A nanobody against a putative sigma-54 modulation protein

A lone phenylalanine is the only aromatic side chain in a site built mostly from beta strands. Around it lie isoleucines, glutamines, small polar residues and a few charges. This surface belongs to our target, a putative sigma-54 modulation protein from Vibrio caribbeanicus, and our binder is a nanobody. All the structures and binding effects we discuss come from calculation, with no experimental measurement behind them.

Here is the target sequence, which may be one domain of the protein: MKINITGKNIEVTSAIRTHIESKFKKLEKWQADIISCQTSFCEEPNKQKKFEAIITVPKGQLFASAVNDDLYIAVNEVEQKLERQLNKLRHKPEARRTDKPELFEETE

Here is the starting nanobody: EVQLVESGGGQVETGGSLRLSCQASGSVSSIKVMAWFRQRPGKEREFVATIFISAGSTTYGSSVKGRFTISRDNAKSTVYLQMNSLKPEDTAVYYCYAGFEGSGSWGQGTQVTVSS

Backbone model:
């Protein structure tokens, strides 16, 4: 899975890139649904690190963010949030659409 | 709750330009990303462009990179898509999308038609 990584005021080192790629490997089981993955780093006040990620899927985009003193922990939290969203999209589409049929397949 | 209103669609000749607008209203401070998607005739909805609200970074689909530019007016919670060098293959319904923590909202779409 190709991951675009942008740092606003944090250098994107090879160590950071490797960590993101390794952690986001868990998302590869949904790769047939994933069109692209873009991520962004930003340093907040008080040395907090913000990590944001967006996964583009055929029906839209999935967004997650986290802030932590440790950038590596922020990445882990974002991956977990995205995994939960992908699980909802993949594992229970028919059950949720049955509860609200007019919202999903007829929108254009 | 966020509402999205697209405008600026229409018919244009090959090589021409159009500028799409998407105005967000409601709980706009919760928006984390804004994006454009399109659905070409007989195709699945596809990614066009994204802007991260906090970082200001932008990304583009490969078929539009270099021709389309996403931008925003921070004061008005409005996102634009400048579409240049339009081709018949760009004919589609263009959808605005706003992403929040854990969810997102779609606009109703605006038709862009590029004639030969």
């Amino acid at each position: 899975m190709k991951i675009n990584i942008t740092g606003k005021n944090i250098e994107v080192t090879s160590a950071i890139r490797t960590h993101i790629e390794s952690k986001f490997k868990k998302l590869e089981k949904w790769q047939a649904d994933i069109i692209s993955c873009q991520t962004s780093f930003c340093e907040e006040p008080n040395k907090q690190k913000k990590f944001e990620a967006i996964i583009t899927v055929p029906k839209g985009q999935l967004f997650a963010s986290a802030v932590n003193d440790d950038l590596y922990i922020a990445v882990n939290e974002v991956e977990q949030k995205l995994e939960r969203q992908l699980n909802k999209l993949r594992h229970k589409p028919e059950a949720r659409r049955t509860d609200k049929p007019e919202l999903f397949e007829e929108t254009e | 709750e966020v509402q999205l209103v697209e405008s600026g669609g229409g018919q244009v000749e090959t090589g021409g330009s159009l500028r799409l607008s998407c105005q967000a209203s409601g709980s706009v401070s919760s928006i984390k990303v804004m994006a454009w998607f399109r659905q070409r005739p007989g195709k699945e909805r596809e990614f066009v462009a994204t802007i991260f609200i906090s970082a200001g970074s932008t990304t583009y689909g490969s078929s539009v990179k270099g021709r389309f530019t996403i931008s925003r007016d921070n004061a008005k919670s409005t996102v634009y898509l400048q579409m240049n060098s339009l081709k018949p293959e760009d004919t589609a319904v263009y959808y605005c999308y706003a992403g929040f923590e854990g969810s997102g909202s779609w606009g109703q779409g605006t038709q862009v038609t590029v004639s030969s």

We number residues sequentially along each chain, without an antibody numbering scheme. At the start, the binder's CDR1 rests Lys32 and Val33 against that phenylalanine, the target's Phe63. In CDR2, Phe52 lies across the target's Gln38, Ser40, Glu52 and Ile54. The binder's Thr50 and Tyr97 hydrogen bond to the target's Gln61, while framework aromatics cover the region from the target's Thr56 to Gln61. Every replacement is in the binder, and each candidate is made from, and compared with, the best design so far.

We begin with S54G+G102S, and predicted binding is reduced. Originally, Ser54 in CDR2 only grazes the target's Lys8, Lys50 and Glu52, and Gly102 in CDR3 brushes the target's Phe63. The candidate has no reliable bound structure. Such light contacts explain little, though moving glycine into or out of a loop can alter its shape.

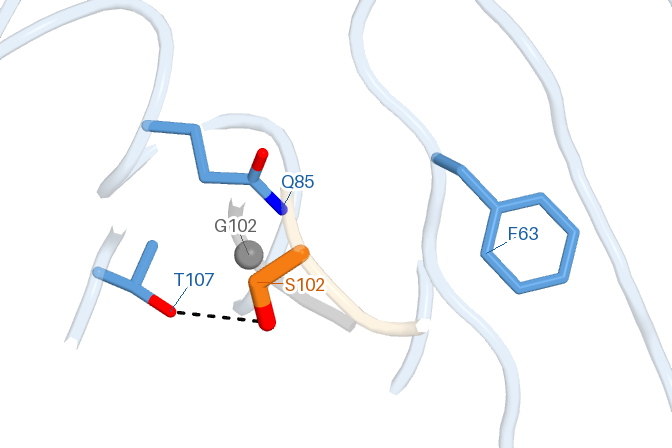
G102S is shown near the target's Phe63, Gln85 and Thr107, with the old side chain gray, the new one orange and target residues blue. Only one of the repeated predictions is pictured each time, with dashes for its possible hydrogen bonds; the discussion ignores those that don't recur across predictions.

With T50L+F52R, the predicted effect is negative, and the model cannot place the binder with confidence. Leucine lacks the hydroxyl that Thr50 offers the target's Gln61. Arginine puts a charge where Phe52 covers the target's Ile54. Either could be costly.

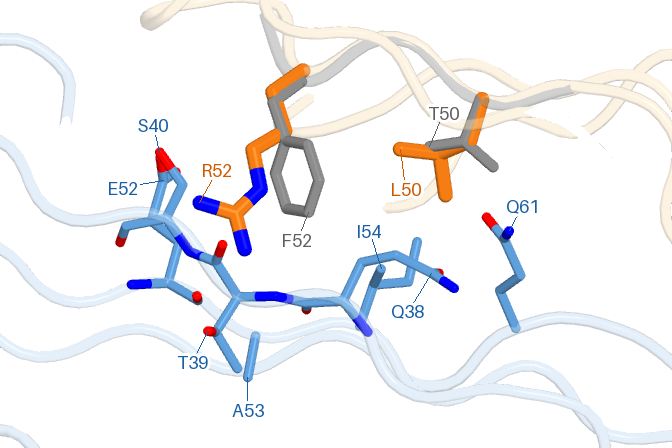
T50L+F52R is laid onto the earlier pose, beside the target's Gln38, Glu52, Ile54 and Gln61.

Next comes V33Y+A55R, which reduces predicted binding. The binder's Val33 packs against the target's Ile54 and Phe63, and the backbone of Ala55 in CDR2 hydrogen bonds to the target's Lys8. No dependable pose remains. Tyrosine may be too bulky, or arginine may be unwelcome near the target's lysines.

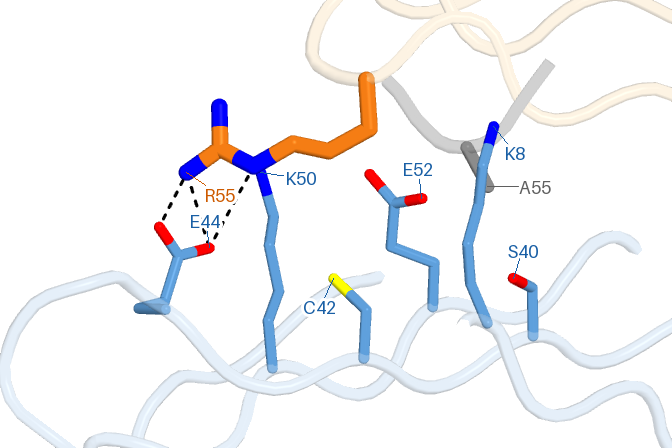
A55R is shown with the target's Lys8, Glu44, Lys50 and Glu52.

For A55F+S103D, predicted binding is essentially unchanged. Phenylalanine trades the backbone bond to the target's Lys8 for packing against that lysine and the target's Ser40, Phe41, Cys42, Lys50 and Glu52. The binder's Ser54 gains a hydrogen bond to the target's Glu52, while position 103 in CDR3 makes no lasting contact in either form. There is room for a ring at 55, but added contact does not guarantee a gain. We keep the starting design.

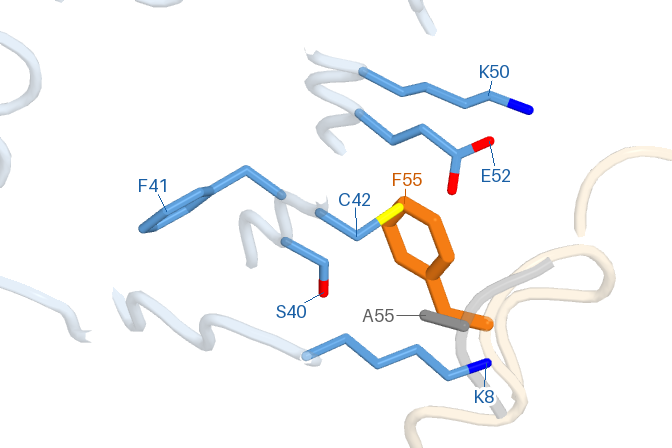
A55F is shown with the target's Lys8, Ser40, Phe41, Cys42, Lys50 and Glu52.

The pair F52D+S54K has a negative predicted effect. The binder gives up the broad packing of Phe52 for a short, charged side chain, and takes on a lysine where Ser54 approaches the target's Lys8 and Lys50. Lost packing and charge repulsion are both plausible, but the placement is too uncertain to tell.

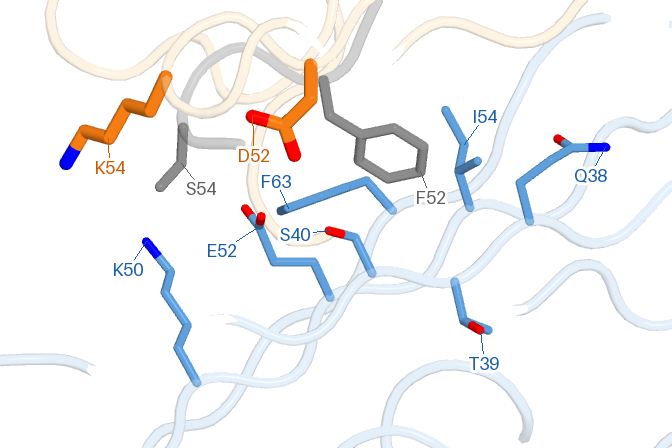
F52D+S54K is laid onto the earlier pose, near the target's Gln38, Lys50, Glu52 and Ile54.

When we try V33L+S54T, predicted binding is reduced. Each replacement adds just one carbon, at 33 against the target's Ile54 and Phe63, and at 54 near the target's Lys50 and Glu52. Even so, no convincing complex emerges, which suggests that at least one position is sensitive to shape.

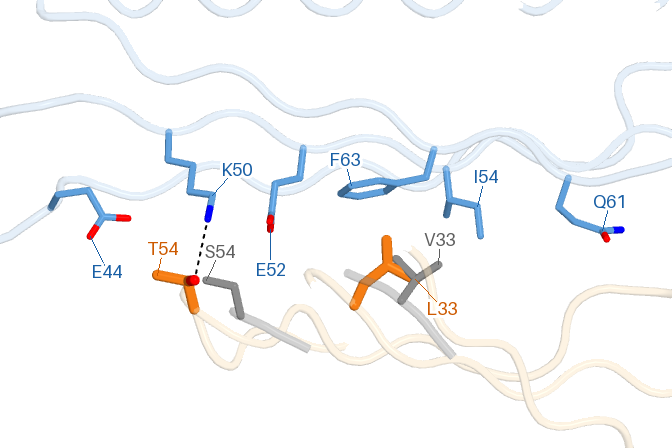
V33L+S54T is shown with the target's Lys50, Glu52, Ile54 and Phe63.

For F52R+S57A, the predicted effect is negative. Arginine again displaces the ring that covers the target's Ile54, and Ser57 in CDR2, which rests against the target's Thr6, loses its hydroxyl. The pose is unresolved. Both arginine candidates cast suspicion on charge at 52, although neither tests it alone.

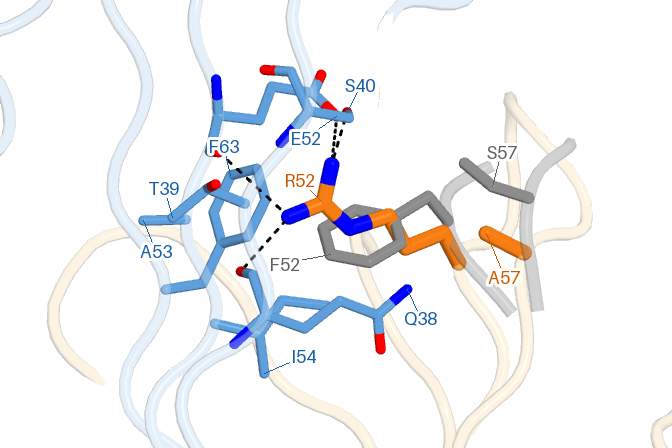
F52R+S57A is shown with the target's Gln38, Ser40, Glu52 and Ile54.

Now take I51V+T59V, which improves predicted binding. Both positions are in CDR2. Position 51 has no steady contact before or after, and valine at 59 packs against the target's Gln38 as threonine did. The binder shifts, bringing its framework Phe47 onto the target's Ile35. Its Phe37 leaves the target's Thr56, its Phe52 leaves the target's Glu52, and its Ala55 loses the bond to the target's Lys8. These contacts do not readily explain the gain. We carry both valines forward in the best design so far.

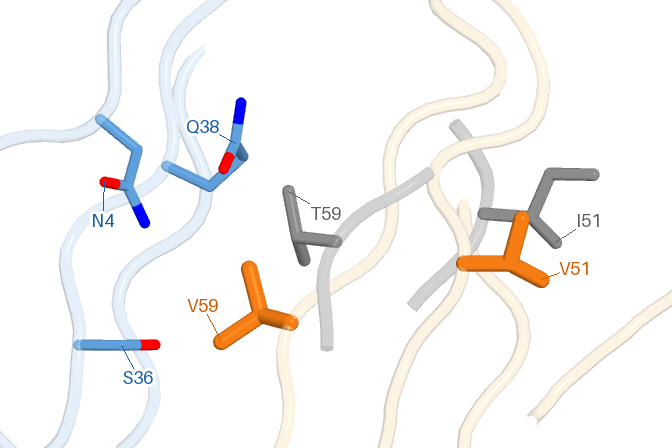
I51V+T59V is shown with the target's Asn4, Ser36 and Gln38.

With V33L+E101W, predicted binding is greatly reduced. In the best design so far, Val33 touches the target's Ile54 and Gln61, while Glu101 in CDR3 lies against the target's Phe63 and hydrogen bonds to its Ser65. The candidate has no trustworthy pose. Both replacements add bulk, so crowding is a reasonable guess.

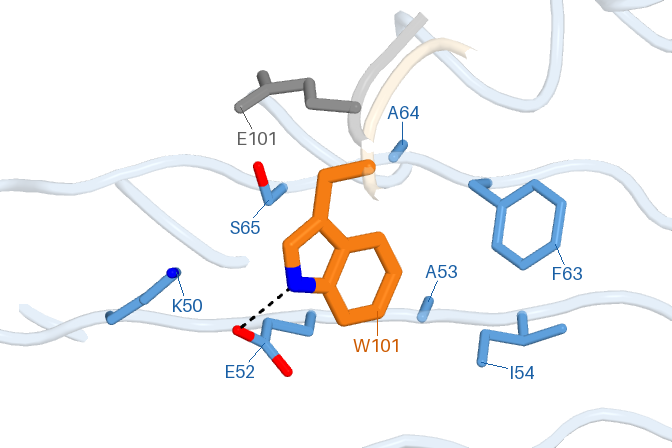
E101W is shown with the target's Ile54, Phe63, Ala64 and Ser65.

The predicted effect of A35V+F52L is strongly negative. Ala35 in CDR1 only just reaches the target's Gln61, and Phe52 packs against the target's Gln38 and Ile54. With valine and leucine there, the binder finds no clear placement. Both are hydrophobic like the residues they replace, so the trouble may lie in shape.

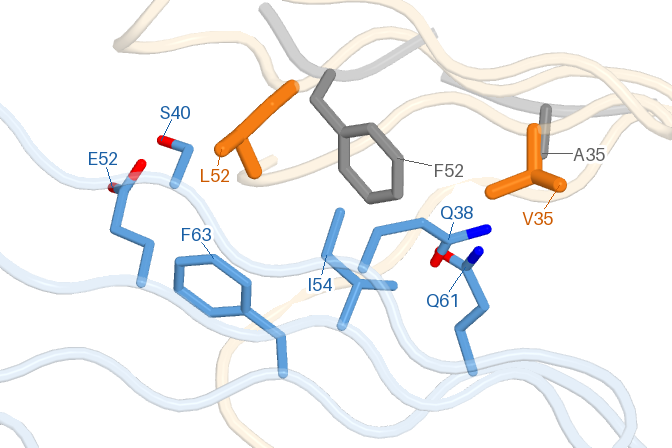
A35V+F52L is shown with the target's Gln38, Ile54, Gln61 and Phe63.

We turn to V33S+G104S, and predicted binding is improved. Serine at 33 exchanges valine's packing on the target's Ile54 and Gln61 for a hydrogen bond to Gln61. The binder's Ala55 also settles against the target's Thr6, while position 104 in CDR3 has no steady contact either way. A small hydroxyl plausibly suits the glutamine's amide, which would fit the setbacks with tyrosine and leucine at 33, though an indirect effect from 104 is possible. Both serines join the best design so far.

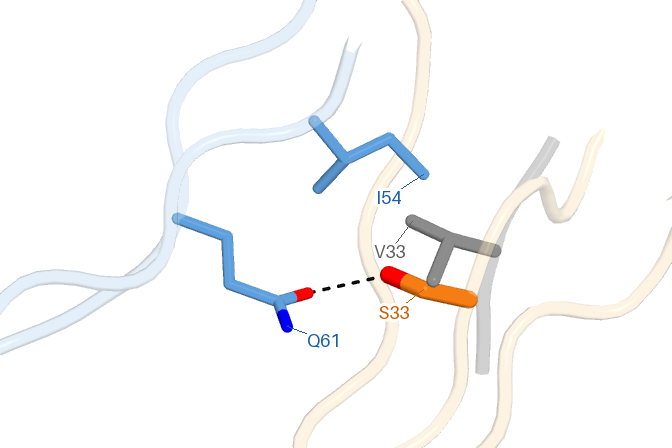
V33S is shown with the target's Ile54 and Gln61.

For S33G+S57R, predicted binding is sharply reduced. Glycine gives up the hydrogen bond to the target's Gln61 and only skims its Ile54 and Phe63. At 57, serine's bond to the target's Gln38 gives way to arginine packing and bonding with the target's Asn4. The binder moves and gains some contacts, but its Lys32 loses a salt bridge to the target's Glu52, and its Phe37 leaves the target's Pro58 and Lys59. The two serine-to-glutamine bonds may help hold the binder in register.

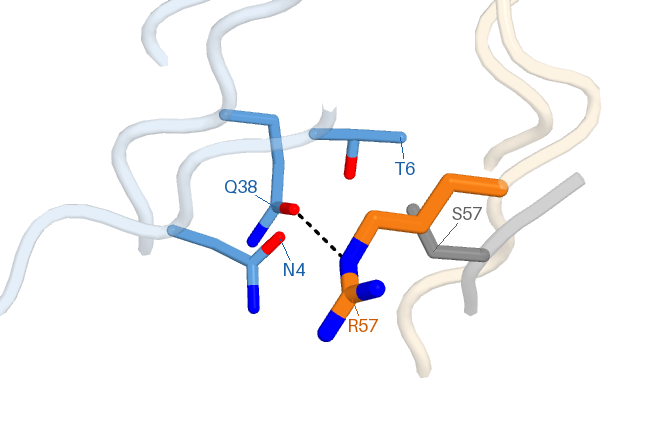
S57R is shown with the target's Asn4, Thr6 and Gln38.

The candidate T50S+Y97W has a negative predicted effect. Binder residues Thr50 and Tyr97 hydrogen bond to the target's Gln61, the tyrosine through that residue's backbone. Serine at 50 merely grazes the target's Ile54. Tryptophan in CDR3 packs against the target's Ile54, Gln61 and Phe63, but the bond is gone and the pose shifts. Extra packing apparently fails to repay the lost polar contacts.

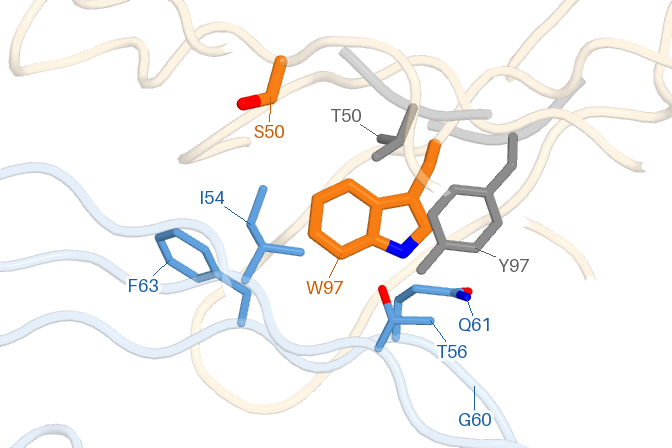
T50S+Y97W is shown with the target's Ile54, Gly60, Gln61 and Phe63.

With K32D+F52V, predicted binding is reduced. Aspartate at 32 still touches the target's Phe63 and removes a like-charge encounter with its Lys50, but forfeits the salt bridge to its Glu52. Valine at 52 keeps the target's Ile54 and loses its Gln38. The binder shifts, and despite a new salt bridge from its Glu101 to the target's Lys81, the shorter side chains seem to leave a poorer fit.

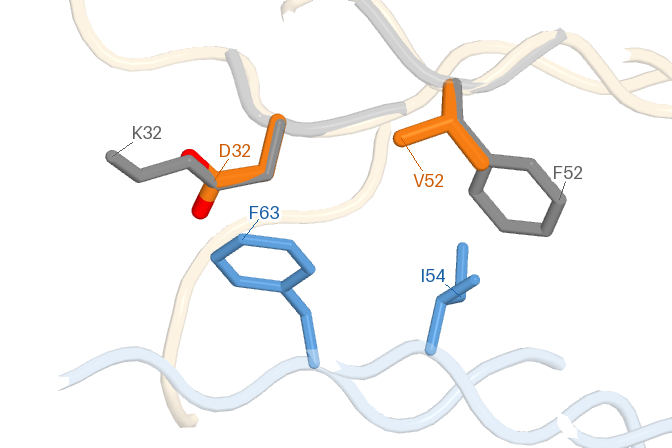
K32D+F52V is shown with the target's Ile54 and Phe63, the old binder laid onto the new pose.

Consider F52M+E101D, whose predicted effect is strongly positive. Where phenylalanine touched the target's Gln38 and Ile54, methionine also reaches its Thr39, Ser40, Glu52 and Ala53. Neighboring CDR2 residues gain hydrogen bonds: Ser54 to the target's Lys8 and Glu52, and Ser57 a backbone bond to the target's Gln38. Aspartate at 101 stays against the target's Phe63 but loses the bond to its Ser65, and the binder's Lys32 loses its salt bridge. A flexible, unbranched side chain may let CDR2 settle closer to the strands, although aspartate may share the credit. This becomes the best design so far.

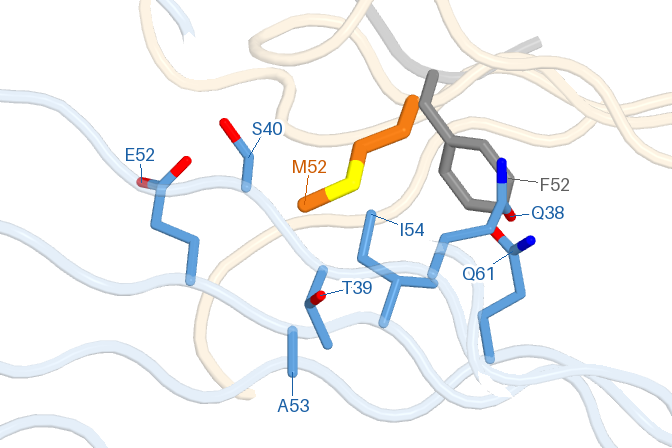
F52M is shown with the target's Gln38, Thr39, Ser40, Glu52, Ala53 and Ile54.

For M52L+S104A, predicted binding is reduced. Leucine retains the target's Gln38, Thr39 and Ile54 but misses its Ser40, Glu52 and Ala53. Neither serine nor alanine at 104 makes steady contact. The likelier cause is therefore leucine's shorter, branched shape, in line with the earlier leucine and valine candidates at 52.

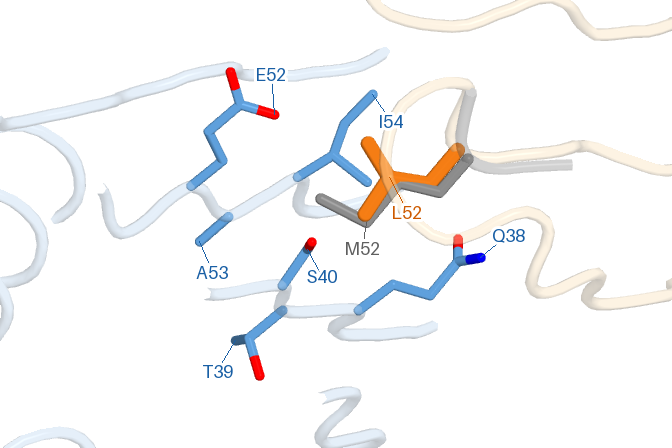
M52L is shown with the target's Gln38, Thr39, Ser40, Glu52, Ala53 and Ile54.

The best design overall thus carries V33S+I51V+F52M+T59V+E101D+G104S. Its interface is modelled with confidence, and its predicted binding is greatly improved over the start.

Here is its sequence: EVQLVESGGGQVETGGSLRLSCQASGSVSSIKSMAWFRQRPGKEREFVATVMISAGSTVYGSSVKGRFTISRDNAKSTVYLQMNSLKPEDTAVYYCYAGFDGSSSWGQGTQVTVSS

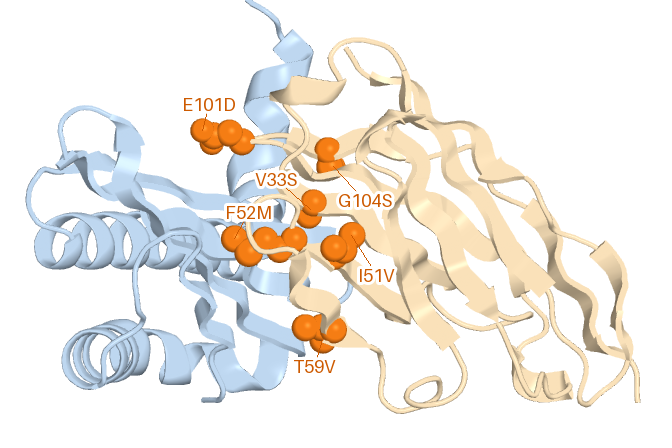
The final complex shows the target in pale blue and the binder in pale orange, with side chains that differ from the start as orange spheres.

So what does this target want? The predictions favor a long, flexible, uncharged side chain at binder position 52, with methionine spanning the strands that carry the target's Gln38 and Ile54. They favor hydrogen bonds to the target's Gln61 from the binder's Ser33, Thr50 and Tyr97, and serines at binder positions 54 and 57 to engage the target's Lys8, Ser40, Glu52 and Gln38. Around this core, the binder's Lys32 and Asp101 rest on the target's Phe63, its Val59 meets the target's Ser36 and Gln38, and its framework Phe37 and Phe47 cover the target's Gly60, Ile35 and Thr56.

The predictions argue against charged or short, branched side chains at binder position 52, bulk at 33 or 101, replacing Ser54, and giving up hydrogen bonds to the two glutamines. Because the replacements came in pairs, these preferences remain inferences, best supported where several candidates agree.